A nanobody against a SAM domain-containing protein

The surface this nanobody covers is a patch of helix and loop, part greasy and part charged, on a mammalian SAM domain-containing protein. Every structure and every change in binding described here comes from computation, and none from measurement.

The target: MPTRPASSPSPDGQDARRPRSRNPSTWTVEDVVWFVKDADPQALGPHVELFRKHEIDGNALLLLKSDMIMKYLGLKLGPALKLCYHIDKLKQAKF

The starting nanobody: QVQLVESGGGLVQPGRSLRLSCAASGYIIVLYDVAWYRQAPGKQRELVASIDALGSTEYADSVKGRFTISRDNGKNTVYLQMNSLKPEDTAVYYCNVNNGKYWGQGTQVTVSS

Here is the predicted structure of the unmutated complex.
């Protein structure tokens, strides 16, 4: 007696959705991915899957330090410092 | 793919100390809430200590002043320092990350004469 078929895959798999809020504390992992891609697509874009793997949402993003970024997300020093620069700008913005 | 490994358990005499470690692969645990739970035979699992993502800590009344939770961000590791151990602290201790999302397999602590 089939009562409930398995769910179909989600029809909306888009990864380019920009955050709806400027407040990083409300950001999901996908909001963070958008932010990282937008900040520097060439240097940071290839690394966004690690942000998903580690489930880095907005709150986690604000806690990242350069040593964590290099060690766990695989960025070299230059790109890691660029990411930290953009994170620092978020921390200084008014919400 | 997220693996949490507790270590540092063992058999010790009352009054002695142990330090438990919770280390992770595949996940940066020091960015999230981390807690130690324990479960003695025939009893419910109970919260022992927690540290939130911002470093704020909480303790069960039964361990306050004896246990200290801490973290080392550079090692992606959370610790439970257990001093002045009592037979009542005998249990399997579990690391929990991200408010119930990930659990380790546990490490046994036995405090006995």
């Amino acid at each position: 007696m089939p009562t409930r078929p398995a769910s179909s895959p989600s029809p909306d798999g888009q990864d380019a959705r920009r955050p709806r809020s400027r407040n990083p504390s409300t950001w999901t992992v996908e909001d963070v991915v958008w932010f990282v891609k937008d900040a520097d697509p060439q240097a940071l874009g290839p690394h966004v899957e690690l942000f998903r793997k580690h489930e880095i949402d907005g709150n986690a993003l604000l806690l990242l330090k350069s040593d964590m970024i290099m060690k766990y997300l695989g960025l070299k020093l230059g790109p890691a410092l660029k990411l930290c620069y953009h994170i620092d700008k978020l921390k200084q913005a008014k919400f | 793919q997220v693996q949490l490994v507790e270590s540092g358990g063992g058999l010790v005499q009352p009054g002695r100390s142990l330090r438990l470690s919770c280390a992770a692969s595949g996940y940066i645990i020091v960015l999230y809430d981390v807690a130690w739970y324990r479960q003695a035979p025939g009893k419910q699992r109970e919260l022992v200590a927690s540290i939130d993502a911002l470093g704020s800590t909480e303790y069960a009344d039964s361990v306050k002043g004896r246990f200290t939770i801490s973290r080392d961000n550079g090692k992606n590791t959370v610790y439970l320092q257990m001093n002045s151990l009592k037979p009542e602290d005998t249990a399997v201790y579990y690391c929990n990350v991200n408010n119930g999302k990930y659990w380790g397999q546990g490490t046994q602590v036995t405090v006995s004469s």

Residues are numbered sequentially along each chain, with no antibody scheme. The target's helices contribute K53, H54, A60, L63, M68, K71 and Y72 to the patch, and its loops contribute E55, I56 and L64. Each variant is built on the best design so far, the incumbent, and compared with it. Replacements are always in the binder.

1. Judge A53G, at a CDR2 alanine that only grazes target L63: does predicted binding drop? Yes, sharply, and no reliable pose emerges. So faint a contact cannot explain this, though glycine may loosen the loop in this particular sequence.

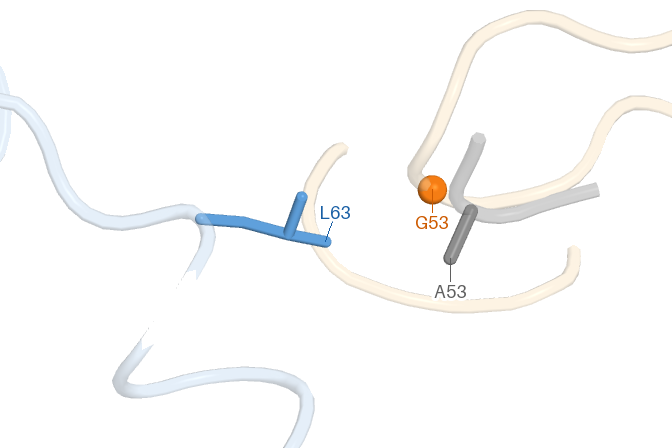
A53G near target L63, with the old side chain gray, the new one orange and target residues blue, as in all the close-ups. Only one of the repeated predictions is pictured each time, with dashes for its possible hydrogen bonds; the text counts only contacts that most of the models share.

2. Is it true that I28V, Y32S, L54I and Y102N would leave predicted binding unaffected? In CDR1, I28 rests on target H54 and Y72, while Y32 lies on A60 and hydrogen-bonds to the backbone of H54 and E55. Binder L54, in CDR2, brushes target L63, and Y102, in CDR3, hydrogen-bonds to E55. No, it would drop steeply, leaving no trustworthy pose. Shorter side chains may fall short of their partners, but the blame cannot be divided.

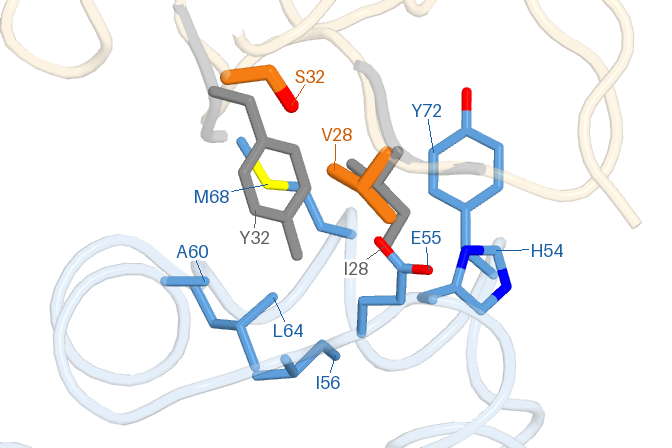
I28V and Y32S laid onto the earlier pose, near target H54, E55, A60 and Y72.

3. Should we expect L54Q, at the leucine brushing target L63, to leave binding intact or change it? Change it, for the worse, the prediction says. The glutamine finds no lasting contact, perhaps because a long polar side chain has little to offer a leucine.

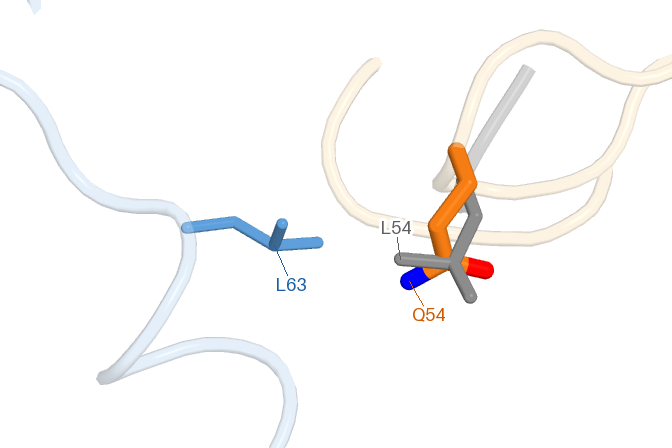
L54Q beside target L63.

4. Take Y32L with N98K, replacing the tyrosine bonded to the target's backbone and a CDR3 asparagine at the fringe of target E55: does modelled binding drop? Yes, heavily, and the placement becomes uncertain. Leucine's side chain cannot hydrogen-bond, a plausible cost, although the lysine may also be responsible.

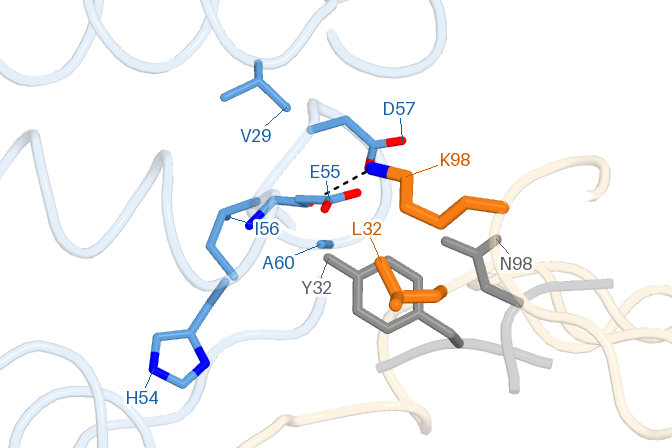
Y32L and N98K near target H54, E55, D57 and A60.

5. Binder Y27 lies against target H54 and E55 and hydrogen-bonds to the latter, while binder L31 nestles against A60, L63 and L64. Would Y27D with L31Y leave predicted binding unaffected? No, it would fall a long way, with no convincing pose. Aspartate could repel E55, and tyrosine could crowd the greasy patch.

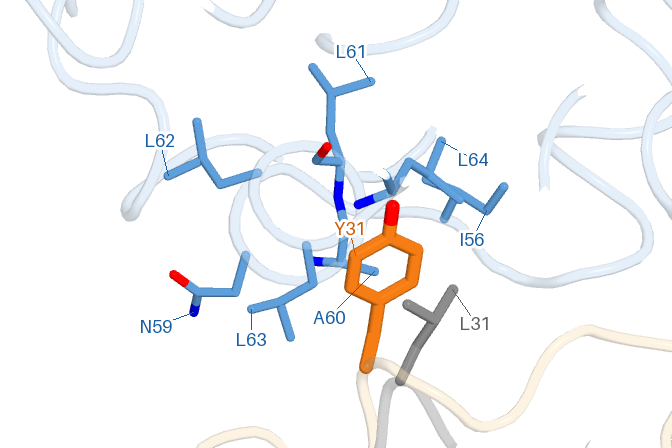
L31Y laid onto the earlier pose, near target A60, L63 and L64.

6. Should we expect any change from E58N, at a CDR2 glutamate with no lasting hold on the target? No, computed binding stays about level. The asparagine is just as detached, so this charge seems to matter little. The incumbent stays.

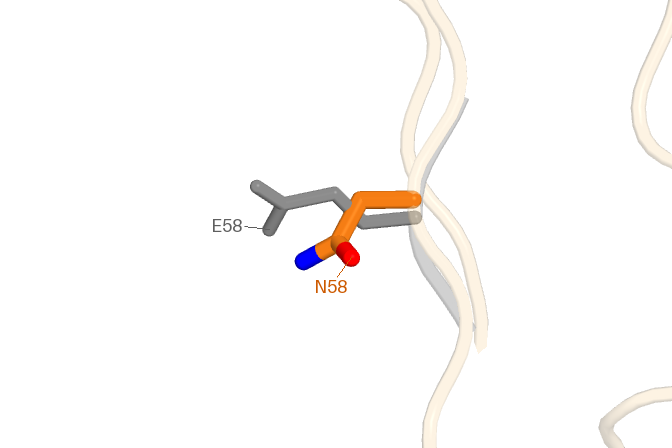
E58N, with no target residue near enough to draw.

7. Judge I28Q, where the isoleucine packs against target H54 and Y72 and its backbone bonds to H54: does predicted binding drop? Yes, greatly, and no dependable pose remains. Glutamine still has a backbone to offer, so the likely loss is the branched hydrocarbon against those rings.

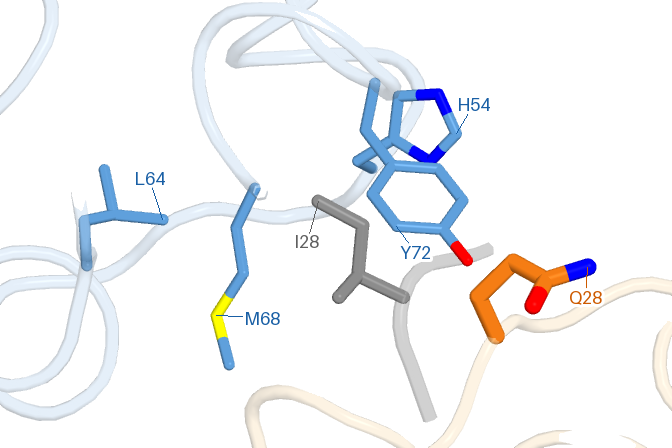
I28Q among target H54, L64, M68 and Y72.

8. Is it true that G26L, at a CDR1 glycine skimming target K53 and H54, would leave binding unaffected? No, it is predicted to plunge, and the pose is in doubt. The light contacts say little, but a bulky, greasy side chain may suit neither this polar edge nor the bend of the loop.

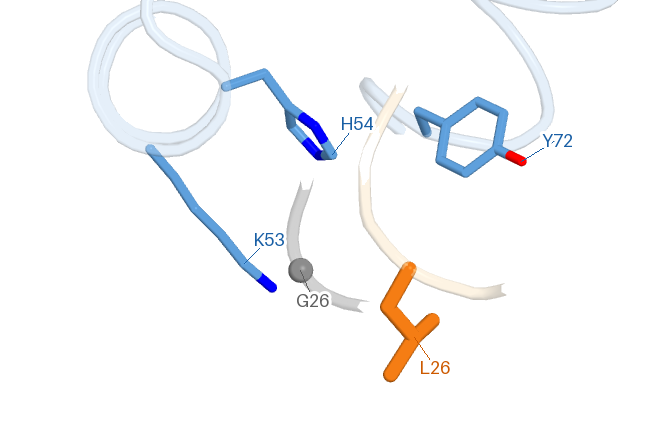
G26L near target K53, H54 and Y72.

9. Should we expect I28V with L31W to leave binding intact, given that I28 sits on target H54 and Y72, and L31 on A60, L63 and L64? The prediction is a large change for the worse, without a credible pose. Valine may underfill its site, or tryptophan overfill its own.

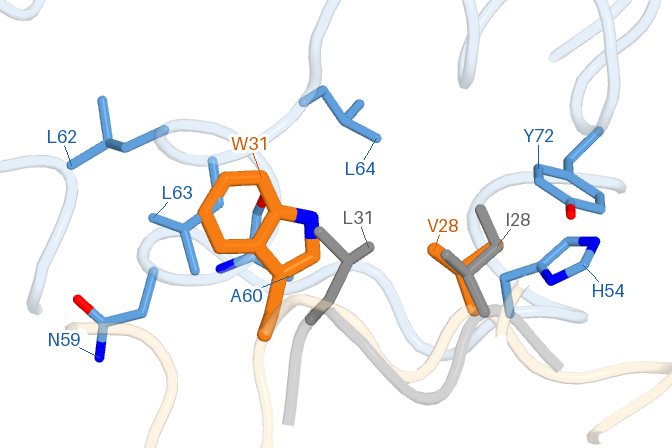
L31W and I28V laid onto the earlier pose, near target H54, A60, L63, L64 and Y72.

10. Consider Y27H, Y32R, L54F and N98G. Both tyrosines engage the target's H54 and E55, while binder L54 and N98 lightly touch L63 and E55 respectively. Does modelled binding drop? Yes, severely, and the binder cannot be placed with confidence. Arginine might seem a natural partner for E55, but any benefit is hidden among the other replacements.

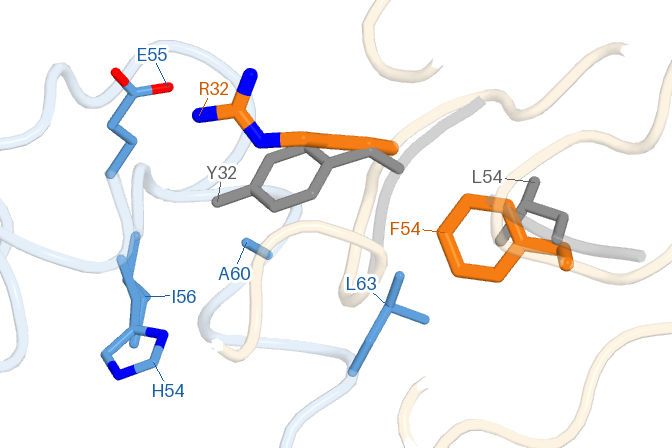
Y32R and L54F laid onto the earlier pose, near target H54, E55, A60 and L63.

11. Would L31A with Y102H leave predicted binding unaffected, when the leucine covers target A60, L63 and L64 and the tyrosine bonds to E55? No, it would fall steeply, with no settled pose. Histidine can still donate a hydrogen bond, so suspicion rests on alanine leaving the greasy patch uncovered.

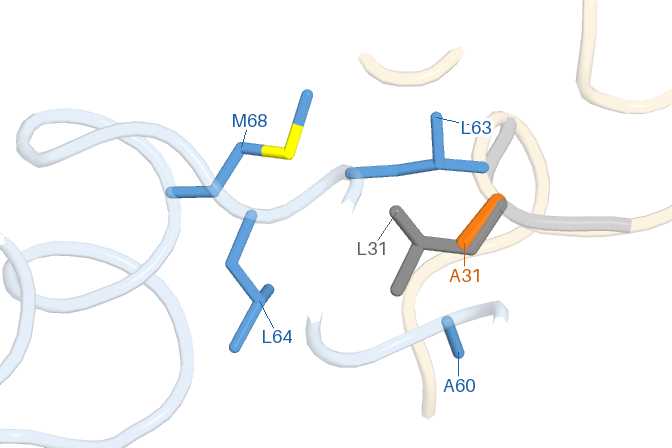
L31A laid onto the earlier pose, near target A60, L63, L64 and M68.

12. What should we expect of V30P with L54P, at binder residues that merely graze target M68 and L63 respectively? A large predicted loss, and no reliable pose. Such slight contacts do not account for it, but proline restricts the backbone and may distort either loop.

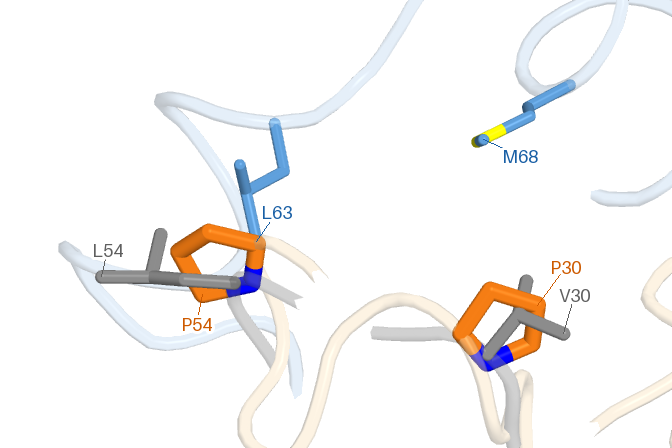
V30P and L54P near target L63 and M68.

13. Judge Y102H alone, at the tyrosine bonded to target E55: does predicted binding drop? No, it climbs, and this variant becomes the incumbent. Histidine keeps the hydrogen bond, so the contacts leave the gain unexplained, though a smaller polar ring may sit comfortably by the carboxylate. The result also points to L31A as the trouble in variant 11.

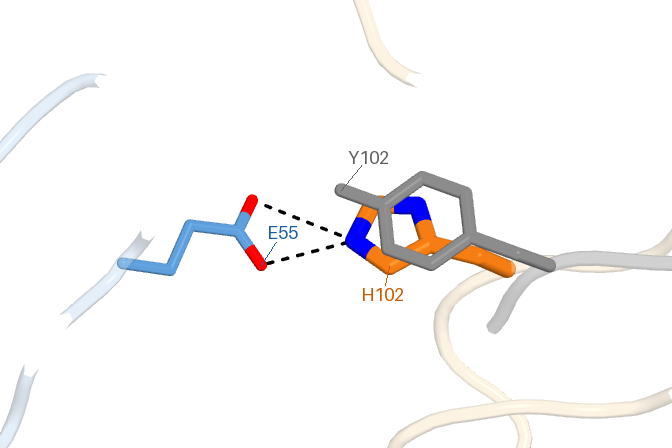
Y102H beside target E55.

14. With H102 in place, is it true that A53G, at the alanine grazing target L63, would leave binding unaffected? No, it is predicted to drop, though less than in variant 1. The glycine still grazes L63, so any cost probably lies in the loop's flexibility.

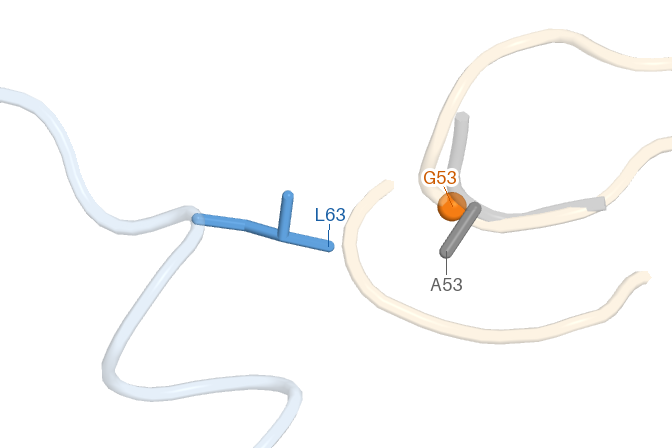
A53G beside target L63.

15. Should we expect L31F to preserve binding, with a ring replacing the leucine on target A60, L63 and L64? No, modelled binding is much worse, and the pose is uncertain. Both residues are hydrophobic, which suggests that this patch selects for size and shape too.

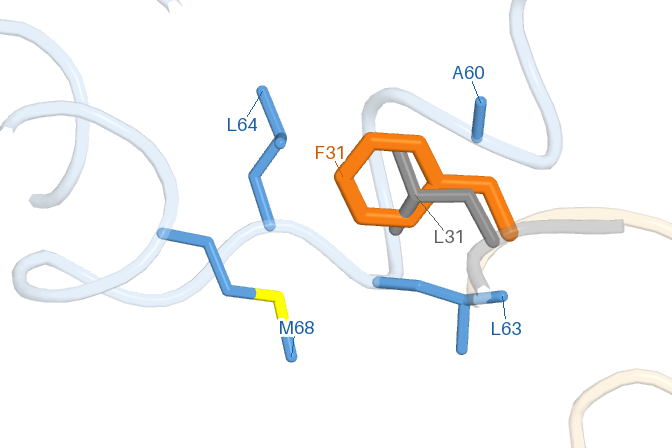
L31F against target A60, L63, L64 and M68.

16. Now take G26N, Y32H, A53G and H102Y. Binder G26 skims target K53 and H54, Y32 lies on A60 and bonds to the backbone of H54 and E55, A53 grazes L63, and H102 bonds to E55. Does predicted binding drop? No, it climbs, and all four replacements carry forward. Binder N26 and G53 keep the same light contacts. H32 retains the bond to the backbone of target H54 and now packs against E55, while the restored Y102 both bonds to E55 and leans on it. A snugger fit around that glutamate may be the reason, but no replacement can claim the credit. A53G and a return to Y102 are each unfavorable alone in the previous incumbent, so context evidently matters.

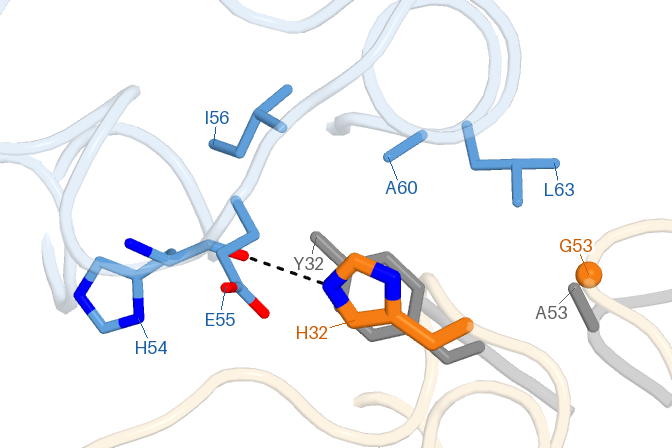
Y32H and A53G near target H54, E55, A60 and L63.

17. Would Y27L, L31F, L54F and Y102L leave predicted binding unaffected? Both tyrosines bond to target E55, binder L31 now reaches M68 as well as A60, L63 and L64, and binder L54 brushes L63. No, it would drop drastically, with no trustworthy pose. The leucines cannot replace the hydroxyls beside E55, and L31F is already costly on its own.

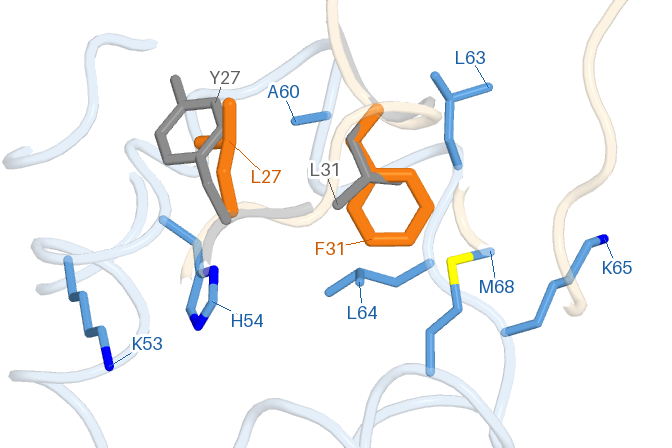
L31F and Y27L laid onto the earlier pose, near target H54, A60, L63, L64 and M68.

18. Should we expect D52T with L54A to change binding, when binder D52 has no lasting contact and L54 only brushes target L63? Yes, for the better by prediction, and the pair joins the incumbent. T52 stays clear of the target and A54 still brushes L63, so the contacts offer no explanation. Shedding a charge or some bulk may help CDR2 settle.

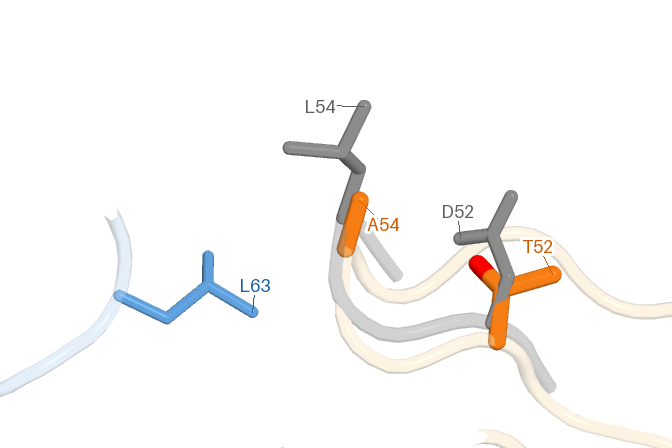
L54A and D52T near target L63.

19. Judge Y27K, I28L, L31P and H32Y. Binder Y27 and H32 engage target H54 and E55, I28 sits on H54 and Y72, and L31 covers the greasy patch. Does modelled binding drop? Yes, by a wide margin, and the nanobody moves to a different site. Binder K27 forms a salt bridge with target D38, and L28 packs against target W27 and W34. Binder P31 meets target K89 and L90, and Y32 bonds to target H86. Rewriting CDR1 probably spoils the original fit, and the new contacts do not make up for it.

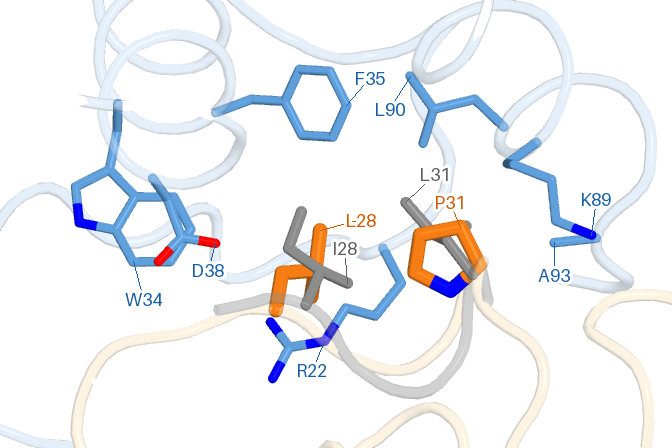
I28L and L31P, with the old binder laid onto the new pose, near target W34, D38, K89 and L90.

The best design is variant 18, which carries G26N, Y32H, D52T, A53G and L54A. Its predicted binding is far better than that of the start, and its interface is modelled with confidence.

Its sequence: QVQLVESGGGLVQPGRSLRLSCAASNYIIVLHDVAWYRQAPGKQRELVASITGAGSTEYADSVKGRFTISRDNGKNTVYLQMNSLKPEDTAVYYCNVNNGKYWGQGTQVTVSS

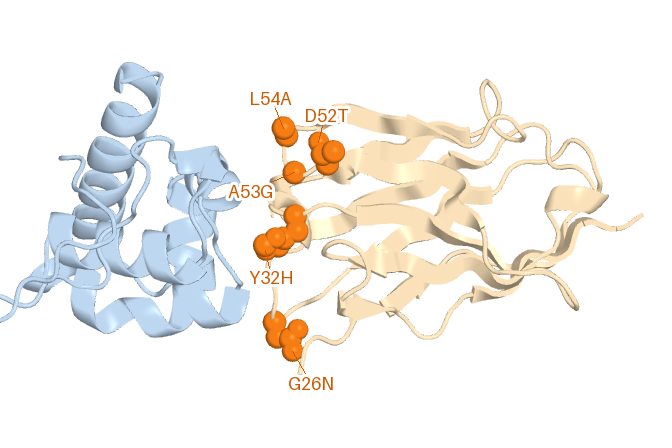
The final complex, with the target pale blue, the binder pale orange and side chains that differ from the start as orange spheres.

What does this target want? The predictions favor a binder whose CDR1 carries the interface: Y27 against target H54 and E55, a branched hydrophobic I28 on H54 and Y72, and a medium-sized aliphatic L31 on A60, L63, L64 and M68. Position 32 suits a ring that can bond to the backbone of target H54, with histidine in the best design. From CDR3, they favor hydrogen-bond donors and a positive charge around target E55, supplied by N98, the salt-bridging K101, and tyrosine or histidine at 102. The framework's N73 and N76 rest on target M68 and Y72, though neither is varied here. CDR2 makes little contact and does well with small residues, at least in combination.

The predictions argue against an aromatic ring at binder position 31, glutamine at 28 or 54, and leucine at 26. On the weaker evidence of combined replacements, they also discourage shrinking L31, putting proline in the loops, and removing the polar partners of target E55.